User: A phenylalanine, approached by both helices of a minibinder, marks this site on endoribonuclease YbeY from an Anaerolineae bacterium.

Target: MRETKGSEGIEARPPRINVQVAPRFQGAVDEEALRRAAAAALSHEGVEAVAELSVMVTDDETIRELNRHFRGVDAPTDVLAFGTGDEGAFVFAPEELPYLGDVVISYPRARSQAEEMGHSVEDELNLLVVHGVLHLLGYDDQEEAEARRMREKEEAILRLL

Starting binder: MSERERLEEELKESIKEDIERARGMIEDAKKRIEEEADGLSLRELAEKLKELEQLENFLNRFLARKAEAAARRVAAAQ

Folding the sequences together gives this model.
């Protein structure tokens, strides 16, 4: 008699995290570390199913232009999150992966911020990735109470790295 | 016009606007590379063109994803 393990049905699959780094920064960025940071944020927030997101590490000009063209804000920034706009739950076909969105990071600004804070660029990039992923998941830091909650989550996630 | 049809029309118009924004951004990037080219080595120019390719890939993926999400929203609006 073959005993079928009545497993919980579905094994958790790792998320698909695509990392793209501008050529001039590739020697300075540990892409696997960024993947781990994004995955840790998703796992911490209970998003372990088949999900996909991307991280793009670029320069100040590119991120400013994205901010201006798509968000209507002509200002430099350290990180942008481009969500799907999906607010309700929906069912995906088995061959489809829910795409949560894109996180865009300015490497020069991350480097400048790491120097100001006295920690490594790698630490700063991990923080910005986690910050961006939390935004993709619907967290907001516009009000002080929400910002504090978001910082607490960021600290918790970063300790797991 | 039904609620579903109104939603679909609104989402299509939003996507068309994003397509135009993406085209404008790509054209601006190309102009900047052209203007900078005389001051760049060929290696530096190749890096800039690779960065342009990365931006194009990002924008194409963003547009496709947005259209797919919009289609799911319209289907769910029954």
């Amino acid at each position: 008699m073959r005993e079928t393990k009545g497993s919980e049905g579905i094994e958790a699959r790792p998320p698909r995290i695509n990392v793209q780094v501008a050529p001039r920064f590739q020697g300075a960025v540990d892409e696997e570390a960024l993947r781990r940071a994004a995955a840790a944020a998703l796992s911490h927030e209970g998003v372990e199913a088949v999900a996909e997101l991307s991280v793009m590490v670029t320069d100040d000009e590119t991120i400013r232009e994205l901010n201006r063209h798509f968000r209507g804000v002509d200002a430099p920034t350290d990180v942008l999150a481009f969500g799907t706009g999906d607010e309700g739950a929906f069912v995906f076909a088995p061959e489809e992966l829910p795409y949560l969105g894109d996180v865009v990071i300015s490497y020069p600004r991350a480097r400048s911020q790491a120097e100001e804070m006295g920690h490594s660029v790698e630490d700063e990039l991990n923080l910005l990735v986690v910050h961006g992923v939390l935004h993709l998941l619907g967290y907001d830091d516009q009000e002080e109470a929400e910002a504090r909650r978001m910082r607490e989550k960021e600290e918790a996630i970063l300790r797991l790295l | 016009m039904s609620e579903r049809e109104r939603l679909e029309e609104e989402l299509k118009e939003s996507i068309k606007e994003d397509i135009e924004r993406a085209r404008g951004m790509i054209e601006d990037a190309k102009k900047r590379i052209e203007e900078e080219a005389d001051g760049l080595s060929l290696r530096e120019l190749a890096e800039k063109l690779k960065e342009l390719e990365q931006l194009e890939n990002f924008l194409n993926r963003f547009l496709a994803r947005k259209a797919e999400a919009a289609a799911r929203r319209v289907a769910a609006a029954q």

What do the answers rest on?

Model: Every structure and outcome is computed, with nothing measured in a lab.

User: Categorise the binder swap R61S: affinity-enhancing, reducing or neutral?

Model: Predicted affinity-neutral. This second-helix arginine only grazes target Q20, S54, Y99 and D102, so serine, with no lasting contact, gives up little.

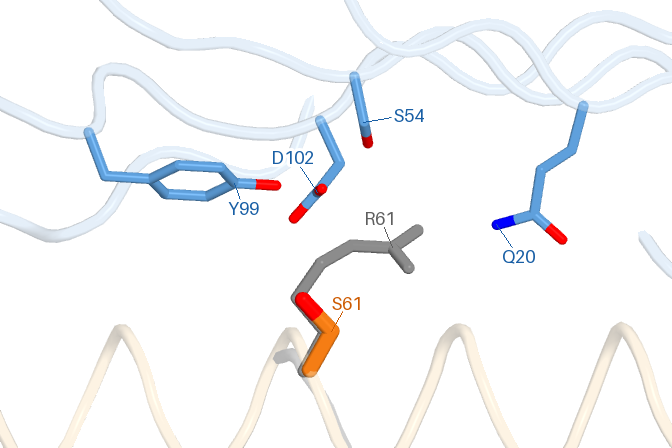
R61S by target Q20, S54, Y99 and D102, with the old side chain gray, the new orange and target residues blue. Throughout, dashed lines are the polar contacts of just the one model drawn; the description keeps to bonds found in a majority of the models.

User: How would A71E change the interaction?

Model: It likely wouldn't, by the prediction. Neither alanine nor glutamate engages the target from this spot on the second helix.

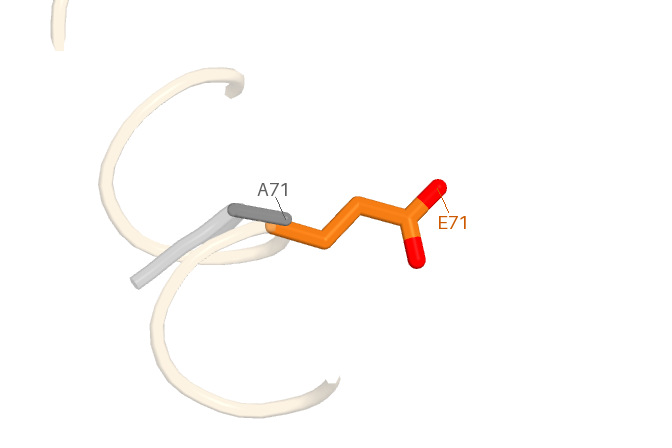
A71E, with no target residue close enough to draw.

User: Is the M25R, E51L, F58L variant stronger or weaker than the running best?

Model: Much weaker as modelled, with no reliable pose. First-helix M25 normally lies against target T62, E65, L66 and H69. On the second helix, E51 pairs with target R24, and F58 nestles among target M56, L66, F82, D102 and V104. Lost nonpolar packing is a plausible cause, but no swap is isolated.

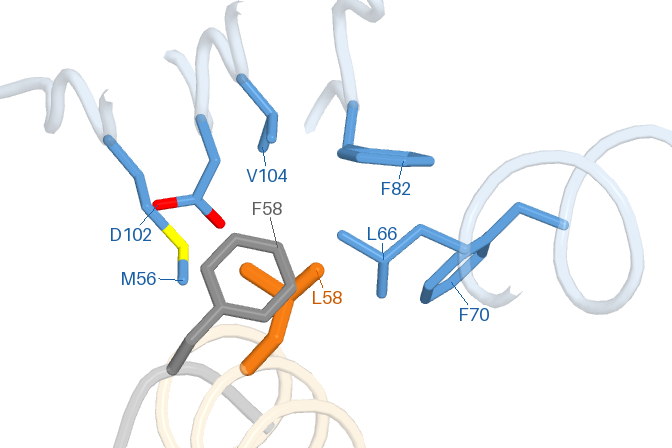
F58L among target M56, L66, F70, F82, D102 and V104.

User: Say what F62H does to the interaction.

Model: It is predicted to tighten it. This second-helix ring leaves target F70, stays against F82 and gains a hydrogen bond to D102. A ring with a polar group may suit that acidic neighbour. F62H enters the running best.

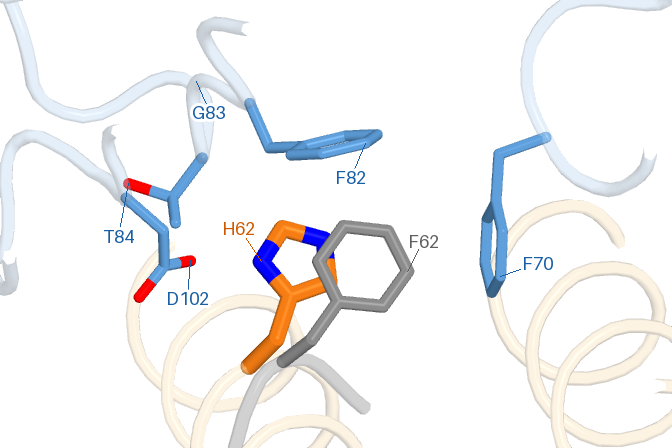
F62H beside target F70, F82, G83, T84 and D102.

User: Are E51M, H62S and A69R together bad news for binding?

Model: Yes, predicted binding suffers badly, and the pose moves. Methionine forfeits the salt bridge to target R24. Serine still bonds to target D102 but loses F82, while arginine, further along the second helix, adds target F90 to T84. Blame can't be apportioned.

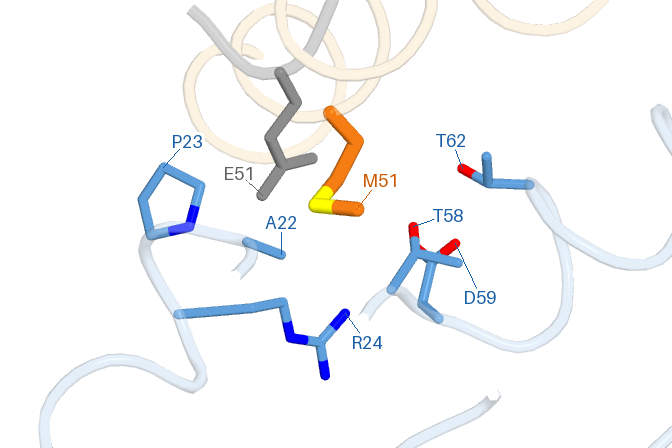
E51M near target A22, P23, R24, T58, D59 and T62.

User: Does R73E enhance binding?

Model: No, it sharply reduces predicted binding, leaving no trustworthy pose. The arginine, late in the second helix, only brushes target G85, so contacts don't explain this. Reversing charge near acidic target D86 might contribute.

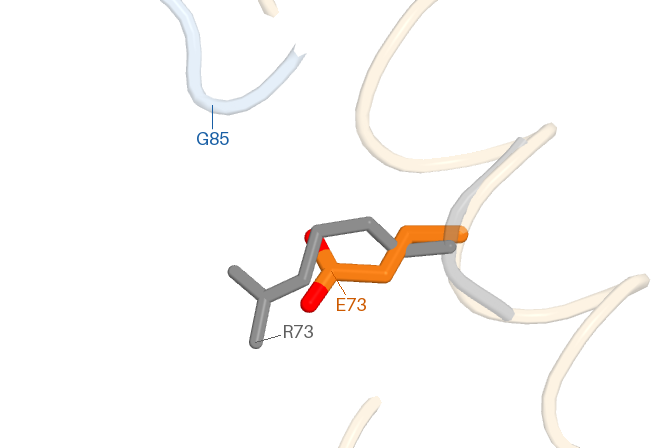
R73E by target G85, with the variant laid onto the earlier pose.

User: Which category fits M25F?

Model: Affinity-enhancing, as computed. Like methionine, phenylalanine rests on target E65, L66 and H69, and its broad ring probably covers that helix face better. Binder L55 also settles against target M56 and T62. M25F joins F62H in the running best.

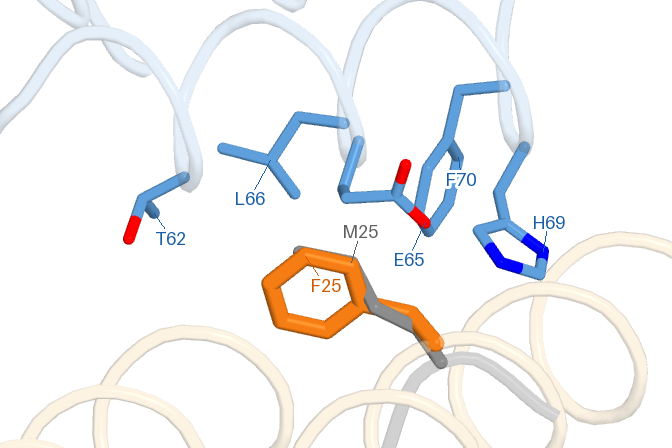
M25F against target T62, E65, L66, H69 and F70.

User: How would Q54R, L55N and R65K, all on the second helix, change things?

Model: Predicted binding would stay about level. Arginine keeps target P23 but drops the backbone hydrogen bond to Q20, and asparagine only skims target M56 and T62. Lysine preserves arginine's salt bridge to target E52 and contact with Y99.

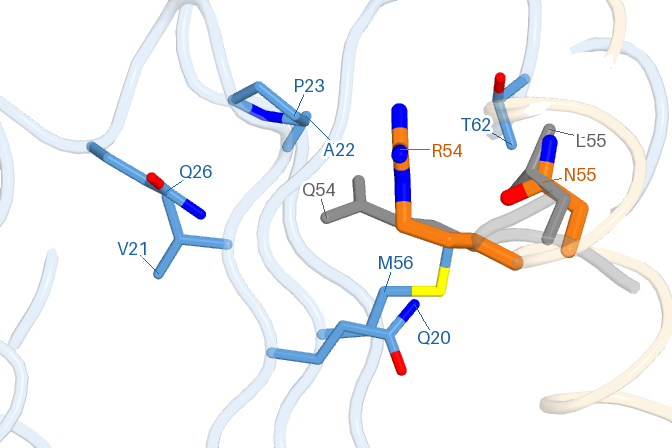
Q54R and L55N near target Q20, V21, A22, P23, Q26, M56 and T62.

User: Stronger or weaker with D28E, Q54D and R73E?

Model: Weaker, in the prediction. First-helix E28 keeps the salt bridge to target R68 but loses the hydrogen bond to H69. D54 largely lets go of target Q20 and P23, and E73 loses arginine's contact with target D86. R73E is a suspect, having hurt alone, though this drop is smaller.

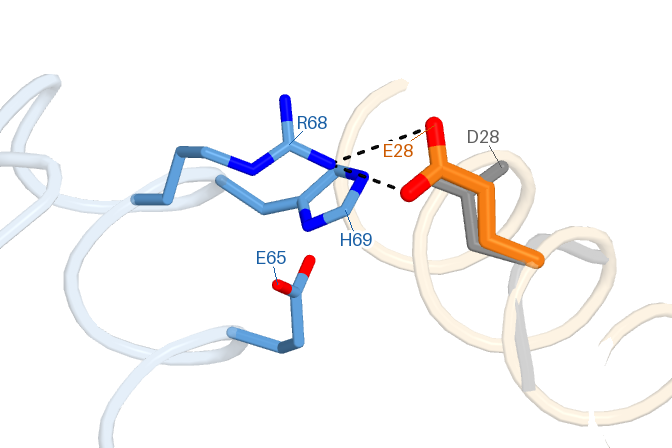
D28E beside target E65, R68 and H69.

User: Say what R21Q, F58N and L59E do.

Model: They greatly loosen the modelled interaction. First-helix Q21 still touches target F70 and bonds to H69's backbone. However, N58 gives up phenylalanine's packing on target M56, D102 and V104, and neighbouring E59 hardly reaches F70, where leucine rested. Polar groups probably suit this greasy patch poorly.

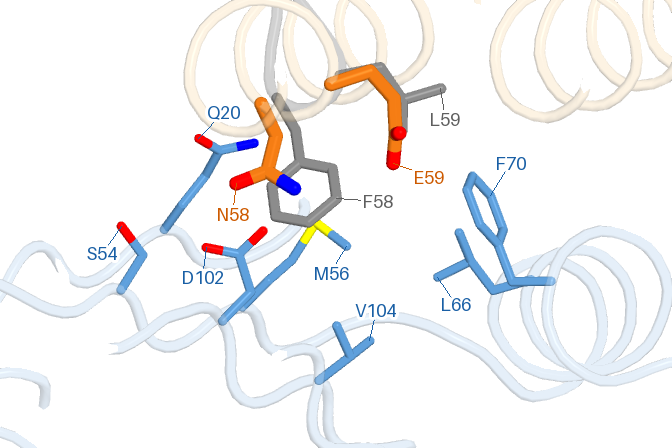
F58N and L59E near target Q20, S54, M56, L66, F70, D102 and V104.

User: Is A69N bad news?

Model: No, the predicted news is neutral. Alanine just grazes target T84, whereas asparagine hydrogen-bonds to it and to Y99's backbone. Those bonds may merely replace bonds to water.

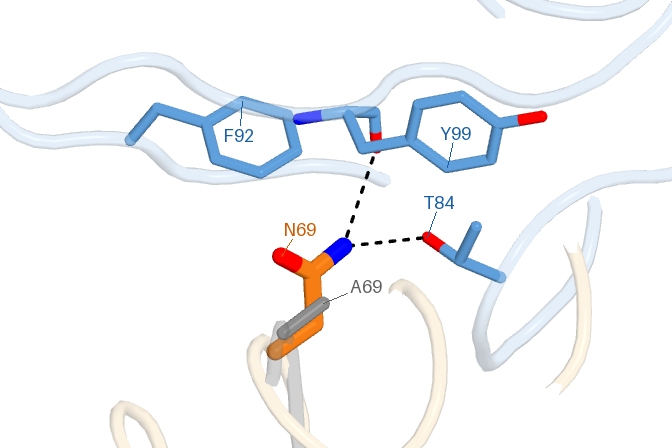
A69N by target T84, F92 and Y99.

User: Does E47K enhance binding?

Model: No, computed binding falls steeply. This second-helix glutamate sits at the fringe of target P23 and R24, and lysine leans on P23. Contacts don't explain the drop, though positive charge near R24 may be unwelcome.

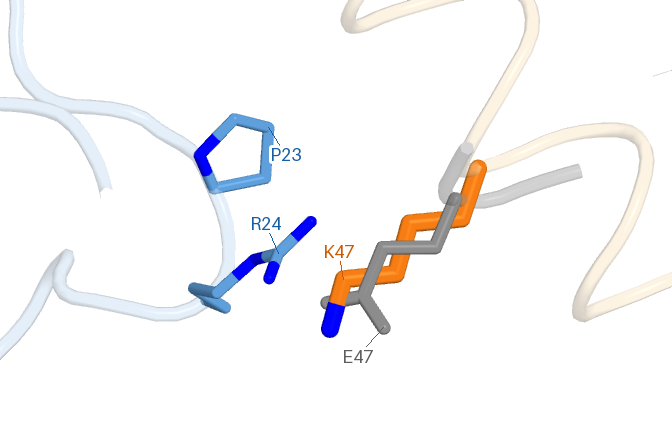
E47K beside target P23 and R24.

User: Categorise E51L, L55V and R65K together.

Model: Predicted affinity-enhancing. Leucine trades contact with target P23 for A22 and removes a negative charge near target D59. Valine keeps target M56 and T62, and lysine keeps E52 and Y99. Binder F58 regains target L66 and F82, and binder K48 pairs with target E61. Less repulsion and snugger packing may help, but credit is shared, and all three enter the running best.

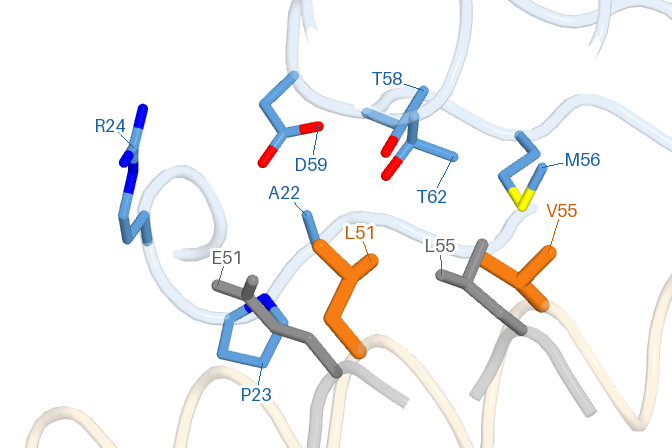
E51L and L55V near target A22, P23, R24, M56, T58, D59 and T62.

User: How would G24Q alter the interaction?

Model: Little change is expected. From the first helix, glycine and glutamine alike only skim target H69.

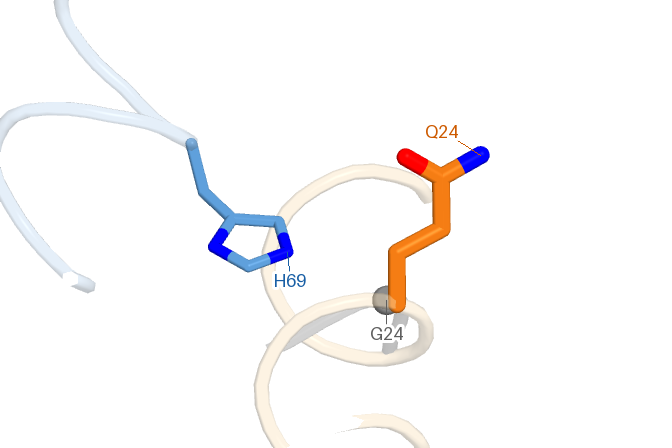
G24Q by target H69.

User: Is the F25S, R32G, R72I variant stronger or weaker?

Model: Far weaker as modelled, with a displaced pose. Serine keeps only target H69, losing E65 and L66. Glycine erases first-helix R32's salt bridges to target E61 and E65, and second-helix I72 touches target E96 instead of pairing with D86. Any of these losses could matter.

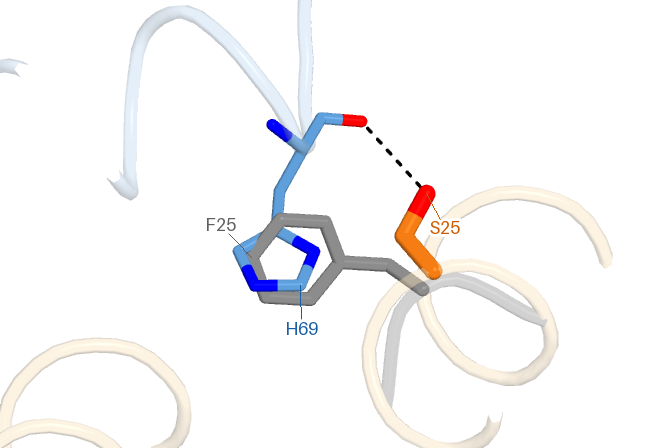
F25S by target H69, with the old binder laid onto the new pose.

User: Say what R61A does.

Model: Nothing notable; the predicted interaction holds. Binder R61 now hydrogen-bonds to target S54 and Y99, yet contact-free alanine does about as well, so those bonds appear dispensable.

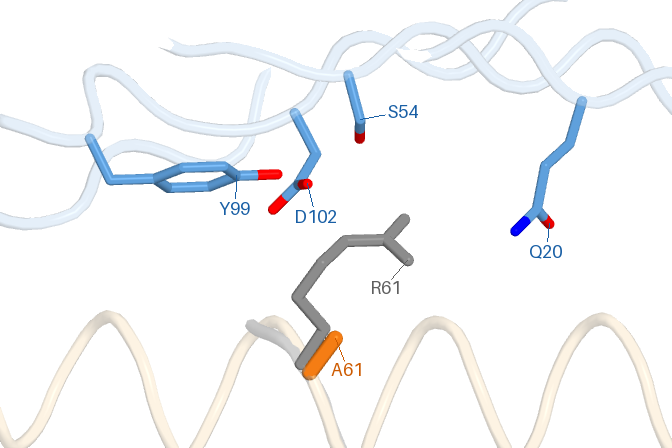
R61A near target Q20, S54, Y99 and D102.

User: Is H62Y bad news?

Model: No, it is computed to be neutral. Tyrosine keeps target F82 without the hydrogen bond to D102, so that bond alone probably doesn't explain histidine's earlier gain. A partly polar ring may suffice.

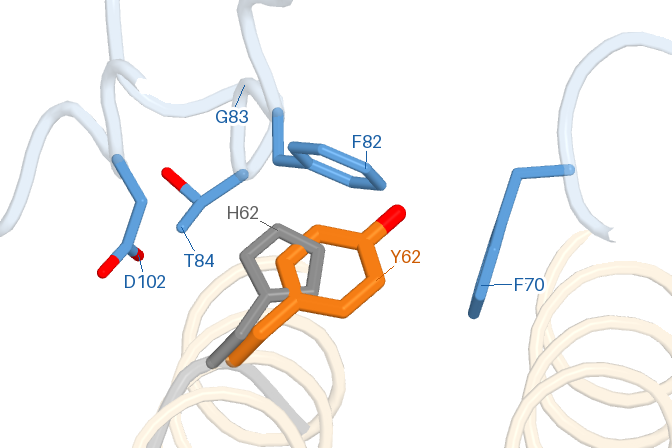
H62Y beside target F70, F82, G83, T84 and D102.

User: Does R61L enhance binding?

Model: No, predicted binding is essentially unaltered. Leucine rests on target Y99 in place of arginine's hydrogen bonds. Like serine and alanine, it suggests a tolerant position.

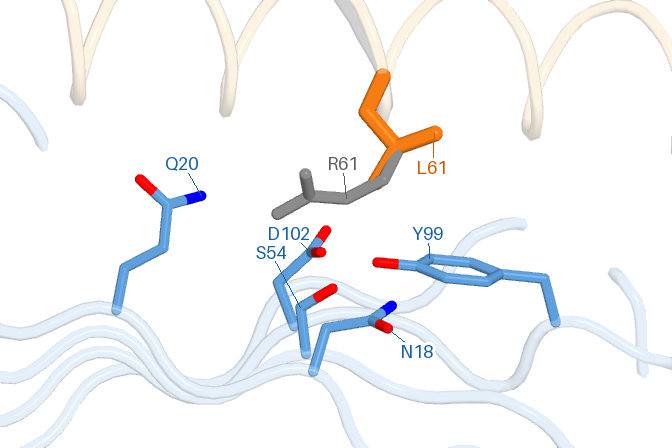
R61L near target N18, Q20, S54, Y99 and D102.

User: Which design comes out best overall?

Model: The one carrying M25F, E51L, L55V, F62H and R65K, predicted to bind far better than the start.

Final binder: MSERERLEEELKESIKEDIERARGFIEDAKKRIEEEADGLSLRELAEKLKLLEQVENFLNRHLAKKAEAAARRVAAAQ

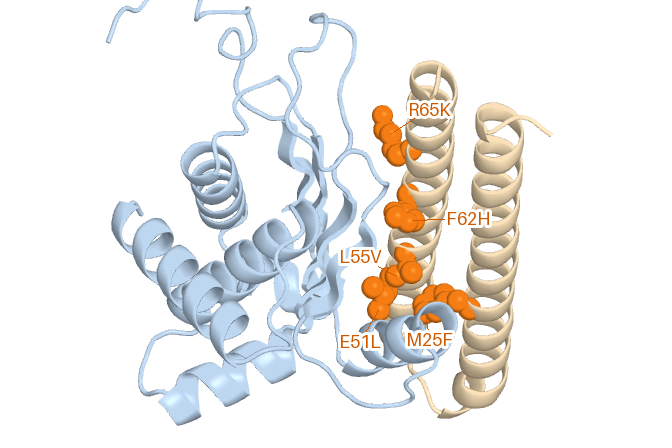
The final complex, target pale blue and binder pale orange, with changed side chains as orange spheres.

User: What does this target want from a binder?

Model: The predictions favor a nonpolar core: phenylalanine at binder 25 against target E65, L66 and H69, phenylalanine at 58 among M56, L66, F82 and V104, and leucine at 59 on F70. Binder 62 does best with histidine or tyrosine against target F82. Leucine at 51 and valine at 55 are favored as a set with K65.

Around that core, the favored design pairs binder R32 with target E61 and E65, K65 with E52, and R72 with D86. Binder 61 accepts varied side chains, and the lone swaps at 24, 69 and 71 make little difference.

The predictions argue against reversing the charge of binder E47 or R73, despite their sparse contacts. They also disfavor small or polar replacements at 25, 58 and 59, though that evidence comes only from combined swaps.